# Substitutions in a minibinder against a ProQ/FinO domain-containing protein

The target was a ProQ/FinO domain-containing protein from Hyphomicrobiales.

Target sequence: MDKPWKISRGPIAATELDVDKANAINSMLIRPVGVLPAKPGDPVLPFAVGLFNELRPLLKPEAGVTTLRRATAAYVHCRRYYFASAQPDSMRHNIDGEPVEPLSVEDRLVAQKRFLSLKQSAKAETPEPVPAPPPVVSKNEQIRAALLRGRKSTVS

Starting binder sequence: SSSEKVEYLEKYIKYYVELSGPYGEETLNLVLELIKAIANGDKEKIESILDYIESKNAFEYGPFYEIEDLIEKMSLEEKEELYNRLQ

Predicted structure:
Amino acid sequence: MDKPWKISRGPIAATELDVDKANAINSMLIRPVGVLPAKPGDPVLPFAVGLFNELRPLLKPEAGVTTLRRATAAYVHCRRYYFASAQPDSMRHNIDGEPVEPLSVEDRLVAQKRFLSLKQSAKAETPEPVPAPPPVVSKNEQIRAALLRGRKSTVS
Amino acid sequence: SSSEKVEYLEKYIKYYVELSGPYGEETLNLVLELIKAIANGDKEKIESILDYIESKNAFEYGPFYEIEDLIEKMSLEEKEELYNRLQ
């Protein structure tokens, strides 16, 4: 079992990708929530346990719970979210972005392992055939969506 | 092919079980319950499993959501085969 990191890298800044995924969540809510980054450079704040149940009551009438689950999953599986979670001084935050408790050692180790797995995949130029990384599924769906958008030129 | 789809998802699930560290056994058991619930059309049980996963912390339920989506697209025969391979 790997040892948890002991040296903090400080607050972890959101990238444009992280903000795009946070915006996908906020766009379904009746108001933006403080735990999500609003712009690149804002801190990535790990969520309180059960935070999803605090988001559900904020859903716009036209938004679905399944879509919110997808958007939330896309955000919390980002490399920067795992990196923030893996910090030795990481905290969980409520919906307003206020710290509420530290992550457990066990949760930090899971985040660390997942971050390192994603970092290794990003470095590899040679495809790793097995096991397929989780982003492969999301990437395939994104590729299909892009292909379908390209096919819009064949209007029916 | 059907067999290739099942093998891919088996390996994907085993990968996430490995990445769950000390939660690996619980993760696998939840996936097995999820496959059965989906195969039986037990919507109440599916929601119960997802609610439990969501109550733990935000980064755990993402893999289950992606796995659920893939399992729902499988035929009943494929779901049964996947379940048996993971036991």
């Amino acid at each position: 079992m790997d040892k948890p990191w002991k040296i903090s890298r400080g607050p972890i800044a959101a990238t444009e990708l992280d903000v795009d995924k946070a915006n996908a969540i906020n766009s379904m809510l009746i108001r933006p929530v403080g735990v999500l980054p609003a712009k690149p450079g804002d801190p990535v704040l790990p969520f309180a346990v059960g935070l999803f149940n605090e988001l559900r009551p904020l859903l716009k009438p036209e938004a679905g719970v399944t879509t919110l689950r997808r958007a939330t999953a896309a955000y919390v599986h980002c490399r920067r979210y795992y990196f923030a979670s893996a910090q030795p001084d990481s905290m969980r935050h409520n919906i307003d972005g206020e710290p509420v408790e530290p992550l457990s050692v066990e949760d930090r180790l899971v985040a660390q392992k997942r971050f390192l797995s994603l970092k290794q995949s990003a470095k590899a130029e040679t495809p790793e055939p097995v096991p397929a990384p989780p982003p492969v599924v999301s990437k395939n769906e994104q590729i299909r969506a892009a292909l379908l958008r390209g096919r819009k030129s064949t209007v029916s | 092919s059907s067999s290739e789809k099942v093998e891919y998802l088996e390996k994907y699930i085993k990968y996430y079980v490995e990445l769950s560290g000390p939660y690996g056994e619980e993760t696998l058991n939840l996936v097995l319950e999820l496959i059965k619930a989906i195969a039986n059309g037990d919507k109440e049980k599916i929601e119960s499993i997802l609610d439990y996963i969501e109550s733990k912390n935000a980064f755990e339920y993402g893999p289950f959501y992606e796995i659920e989506d893939l399992i729902e697209k499988m035929s009943l025969e494929e779901k049964e085969e996947l379940y048996n391979r993971l036991q």

Nothing was measured at the bench; all structures and effects on binding are a model's predictions.

## The binder's central loop and helix 3

The first mutant carried Y61K, at a loop position where the binder's tyrosine only grazed target Phe52 and Thr72. Owing to this substitution, the predicted complex strengthened, and the mutant became the working design. Lys61 hydrogen-bonded to Thr72 and lay against both it and Ala73. A flexible side chain probably settled onto this surface more easily than the rigid ring.

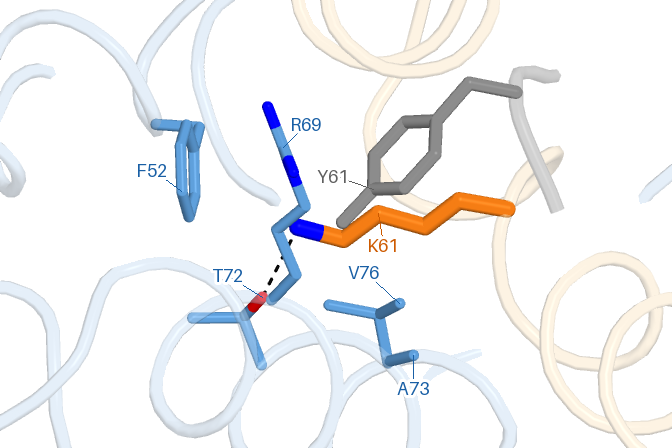
Y61K near target Phe52, Arg69, Thr72, Ala73 and Val76, with the old side chain gray, the new one orange and target residues blue. Throughout, dashed lines are the polar contacts of just the one model drawn; the description keeps to bonds found in a majority of the models.

Next came K61P with K73M, replacing the lysine that met target Thr72 and Ala73 and a helix 4 lysine with no lasting target contact. The pair was expected to weaken the complex greatly and was dropped. The binder could no longer be placed reliably. Proline has no side-chain hydrogen-bond donor and constrains the backbone, which might have upset the loop, but K73M could also have contributed.

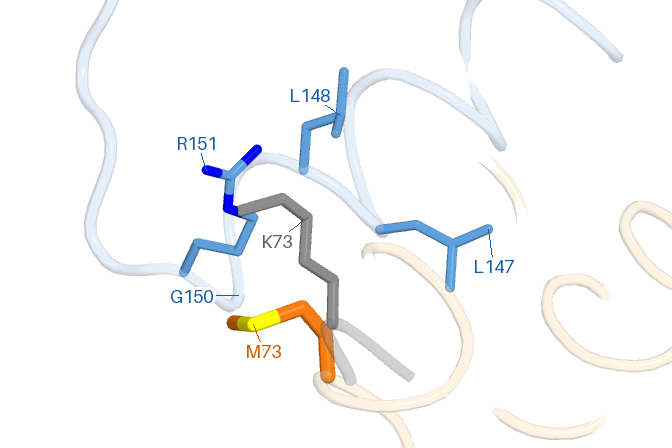
K73M with target Leu147, Leu148, Gly150 and Arg151.

E54S shortened a helix 3 glutamate that rested against target Phe52 and Arg69. Relative to the working design, this mutant was predicted to bind far worse, and it was set aside. No dependable pose emerged. Serine has less surface to offer the phenyl ring and no charge to complement the arginine, so either loss could have mattered.

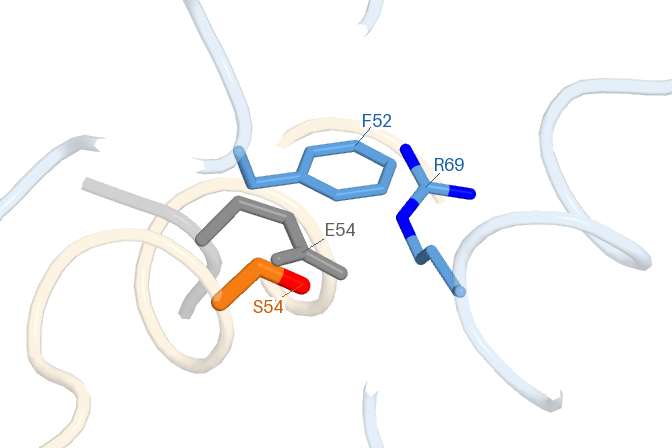
E54S with target Phe52 and Arg69.

## Helix 1 and the surface around target Arg69

L19F and L50E were made together. Binder Leu19, in helix 1, lay against target Lys113 and Ser117 and made a backbone hydrogen bond with Arg114, while Leu50, in helix 3, leaned on Arg69. The predicted outcome was a large loss of affinity, and neither was kept. The binding position became uncertain. An acid beside Arg69 looked chemically reasonable, but it cost helix 3 a nonpolar side chain, and the new ring might have crowded helix 1. The two effects could not be separated.

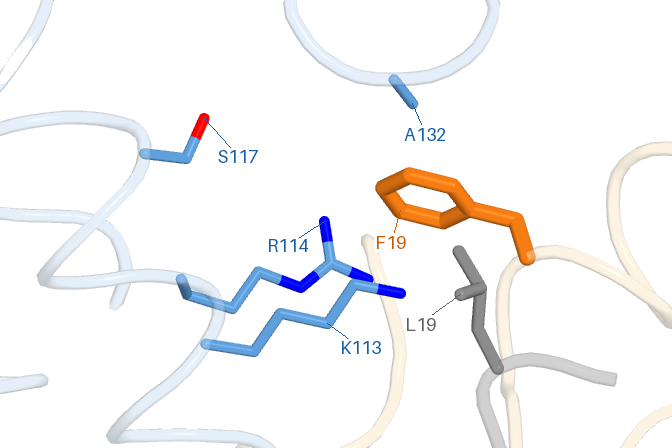
L19F with target Lys113, Arg114, Ser117 and Ala132.

G21W and E54F put aromatics in place of a loop glycine that brushed target Val110 and the glutamate beside Phe52 and Arg69. The expected effect was much weaker binding, so the working design stood. The model found no convincing arrangement. Losing the acid fitted the E54S result, although tryptophan might equally have strained a turn that needed glycine's flexibility.

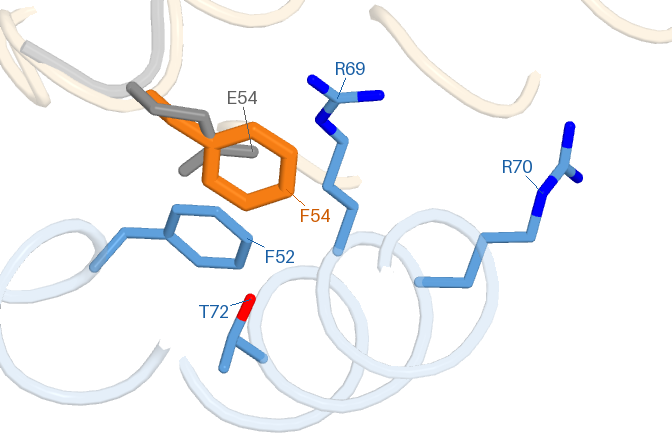
E54F laid onto the earlier design's pose, with target Phe52, Arg69, Arg70 and Thr72.

## The loop and its flanking helices

F59N and P63Y both altered the central loop. Binder Phe59 then made a backbone hydrogen bond with target Arg114, and Pro63 sat against His77. With these substitutions the modelled complex weakened sharply, and they were discarded. The pose was unresolved. Asparagine could in principle keep a backbone bond, so I suspected a change in loop shape after the loss of the aromatic ring, the proline or both.

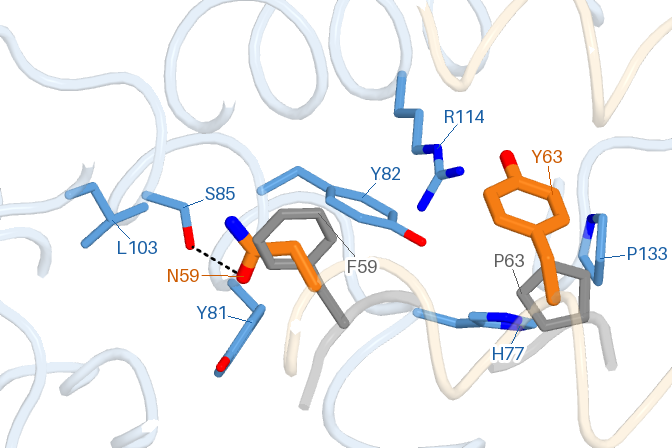
F59N and P63Y with target His77, Tyr81, Tyr82, Ser85, Leu103, Arg114 and Pro133.

E54W with P63K again replaced the glutamate against target Phe52 and Arg69 and the proline against His77. This combination was expected to destabilize the complex severely and went no further. It gave no trustworthy placement. Every mutant lacking the acid at binder position 54 had now fared badly, though the loss of Pro63 clouded the interpretation here.

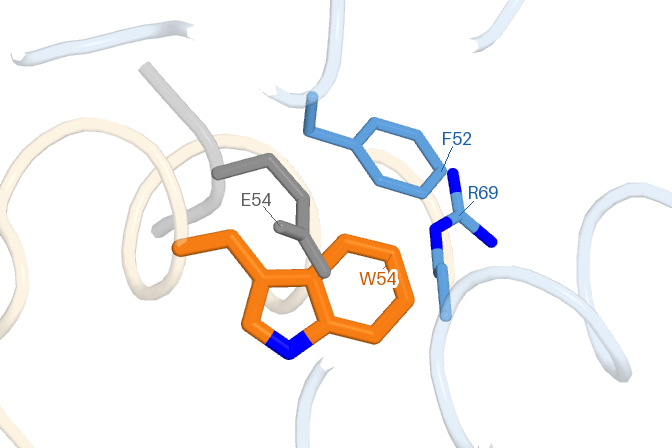
E54W laid onto the earlier design's pose, with target Phe52 and Arg69.

F59Q and L70K removed the phenylalanine whose backbone bonded to target Arg114 and a helix 4 leucine that touched Leu147 and Leu148. Compared with the working design, the mutant was computed to bind much more weakly, and it was not retained. Its orientation on the target was unclear. Both substitutions made hydrophobic positions polar, and either might have removed useful nonpolar contact.

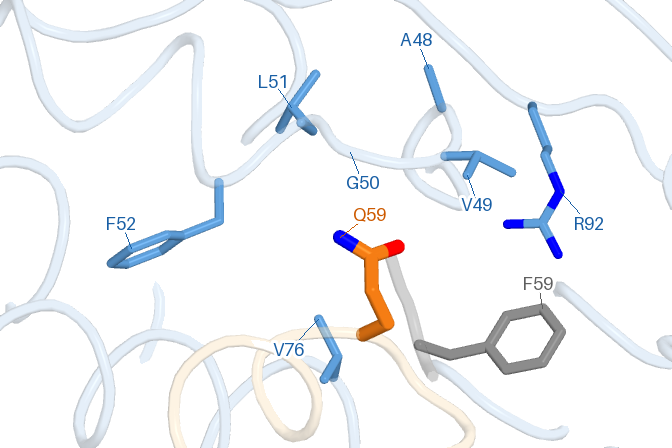
F59Q with target Ala48, Val49, Gly50, Leu51, Phe52, Val76 and Arg92.

## Helices 1 and 3

E4M and L50A changed a helix 1 glutamate that just reached target Ile143 and the leucine against Arg69. The prediction was a gain of affinity, and this became the working design. Ala50 still touched Arg69, while Met4 had no consistent partner. The binder shifted, separating its Lys5 from target Leu147 and its Tyr8 from Asn140 and Ile143. These contacts did not explain the gain, and neither substitution could be credited alone.

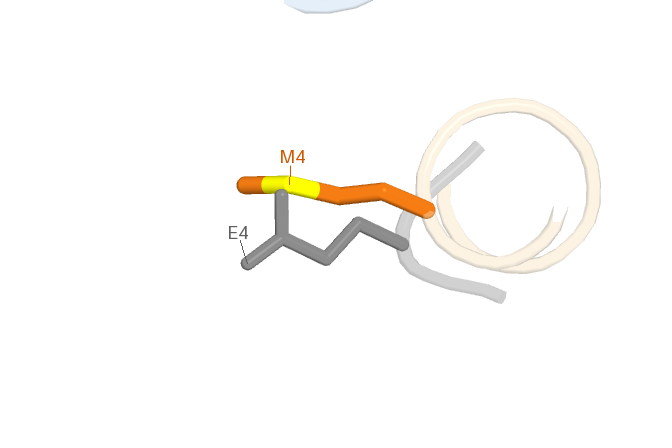
E4M, with no target residue near enough to be drawn.

A50F and E54D followed, at the alanine touching target Arg69 and the glutamate lying against Phe52 and Arg69. Their predicted effect was stronger binding, and both were carried forward. Phe50 lay against Arg69, and Asp54 kept the Phe52 contact while forming salt bridges with Arg56 and Arg69.

The binder moved again, bringing its Tyr12 onto target Pro134 and its Tyr15 onto Val130 and Pro131. Binder Leu19 left Lys113 and Ser117, and Glu47 lost its salt bridge to Arg69. An aromatic ring and a compact acid plausibly suited the arginines, but their separate contributions were unknown.

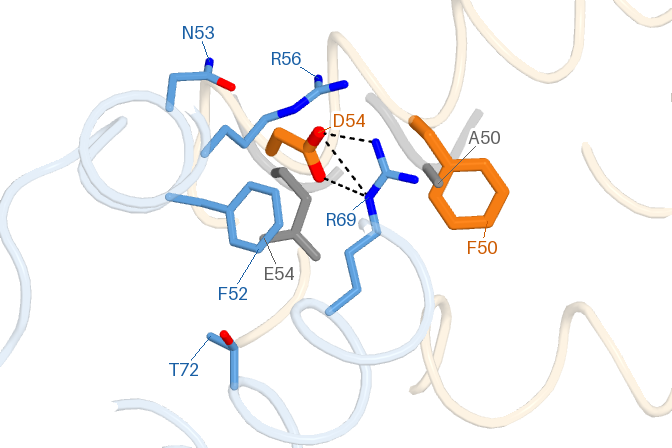
E54D and A50F with target Phe52, Asn53, Arg56, Arg69 and Thr72.

## Binder Phe59 and Leu19 with their neighbors

The next mutant combined L19E and F59L. Binder Leu19 now rested on target Arg114 and made a backbone hydrogen bond with it, while Phe59 covered Thr72 and Val76 and made a backbone hydrogen bond with His77. Owing to the pair, the computed complex became far weaker, and the working design was unchanged.

In a shifted pose, Glu19 only skimmed Val110, Lys113 and Arg114, and Leu59 kept just the His77 bond. Binder Glu60 lost its hydrogen bond to Tyr81 and gained other contacts, but approached the like-charged Asp107. Either substitution might have driven the rearrangement.

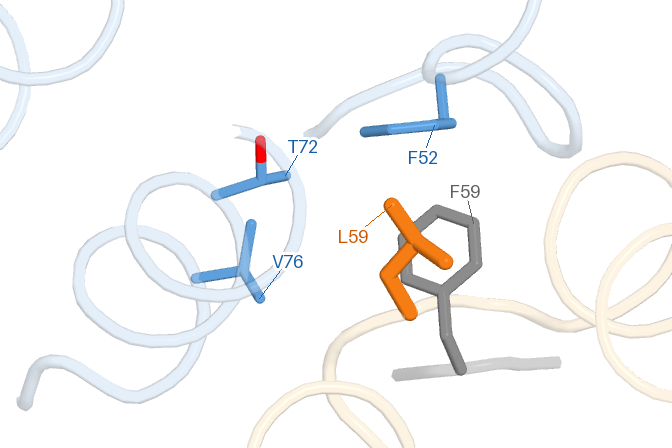
F59L with target Phe52, Thr72 and Val76.

F59L was then made alone, replacing the ring over target Thr72 and Val76. It was expected to weaken the complex markedly and was dropped. Leu59 preserved both contacts and the His77 bond, and binder Glu60 reached Val76. However, binder Ser55 and Asn57 lost hydrogen bonds to the backbone of target Gly50 and Phe47, respectively. The ring therefore seemed to support the neighboring backbone in a way that leucine could not.

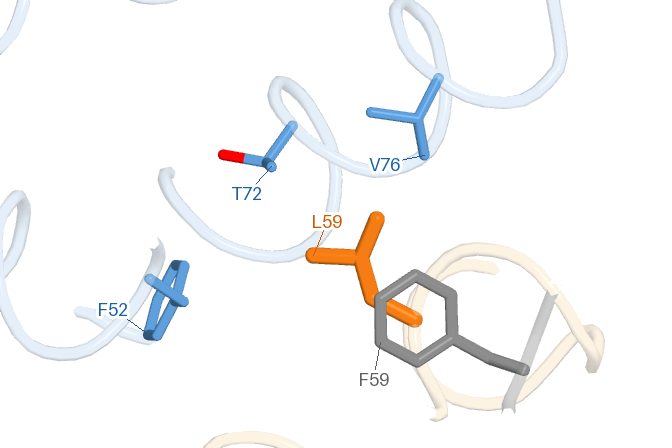
F59L alone, with target Phe52, Thr72 and Val76.

F59L was also paired with L70E, changing that same ring and the helix 4 leucine that now touched target Pro134. Relative to the working design, modelled binding was far poorer, and the mutant was left behind. Leu59 held Thr72 and His77 but lost Val76, and Glu70 had no stable partner. Despite new contacts from binder Leu19 and Glu60, the bond from Ser55 to target Gly50 disappeared again. F59L could have accounted for the loss, leaving the cost of L70E uncertain.

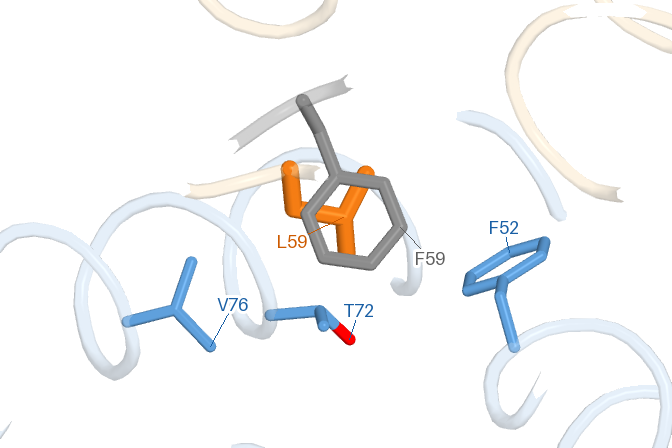
F59L in the mutant with L70E, beside target Phe52, Thr72 and Val76.

L19E with D54S replaced the leucine on target Arg114 and the aspartate that touched Phe52 and bridged Arg56 and Arg69. A large loss of affinity was predicted, and the pair was not adopted. Ser54 kept Phe52 but neither salt bridge, and Glu19 made only glancing contacts. The binder shifted, and although its Glu47 regained Arg69, Tyr12 and Tyr15 came away from target Val130, Pro131 and Pro134. The missing acid was a plausible cause, given E54S.

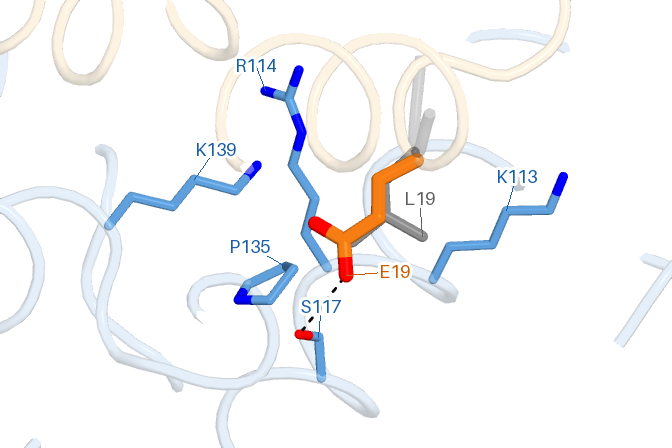
L19E with target Lys113, Arg114, Ser117, Pro135 and Lys139.

L19E was then tested alone at the leucine against target Arg114. Binding was expected to be neither appreciably stronger nor weaker, so the working design kept leucine. Glu19 retained the contact and the backbone hydrogen bond without adding a salt bridge. This tolerance suggested that F59L and D54S had driven the losses in the earlier L19E pairs.

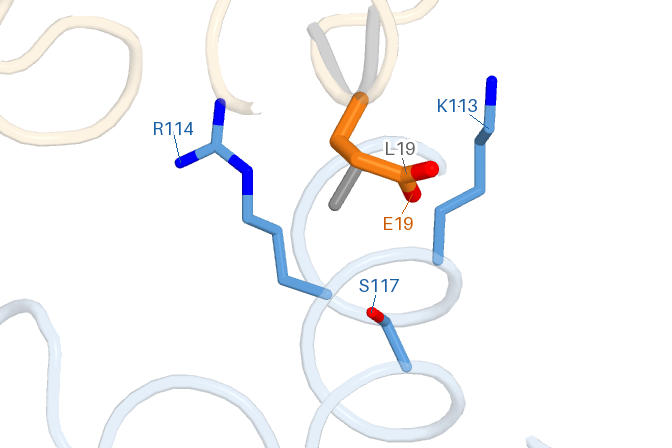
L19E alone, with target Lys113, Arg114 and Ser117.

## The whole interface

The best design carried E4M, L50F, E54D and Y61K. It had a confidently modelled interface and was predicted to bind far better than the start.

Final binder sequence: SSSMKVEYLEKYIKYYVELSGPYGEETLNLVLELIKAIANGDKEKIESIFDYIDSKNAFEKGPFYEIEDLIEKMSLEEKEELYNRLQ

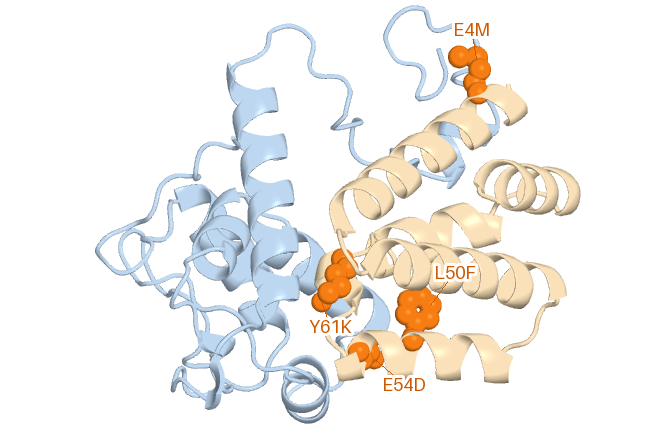
The final complex, with the target pale blue, the binder pale orange and side chains that differ from the start as orange spheres.

The predictions most clearly favored an acid at binder position 54, ultimately an aspartate between target Arg56 and Arg69, and phenylalanine at 59, over Thr72 and Val76. Position 50 accommodated alanine or phenylalanine against Arg69. Lysine was preferred to tyrosine at 61, although its partners changed as the binder moved, and it ended in a salt bridge with target Asp107. Position 19 accepted leucine or glutamate.

Other binder contacts were never varied, including Tyr12 and Tyr15 on the target's proline-rich stretch, Asn57 on the backbone around Phe47, and Glu60 paired with Arg92. The predictions argued against neutral residues at 54 and against replacing Phe59, even with leucine. Proline at 61 and replacements of Gly21, Pro63 or Leu70 warranted caution, but were tried only in pairs.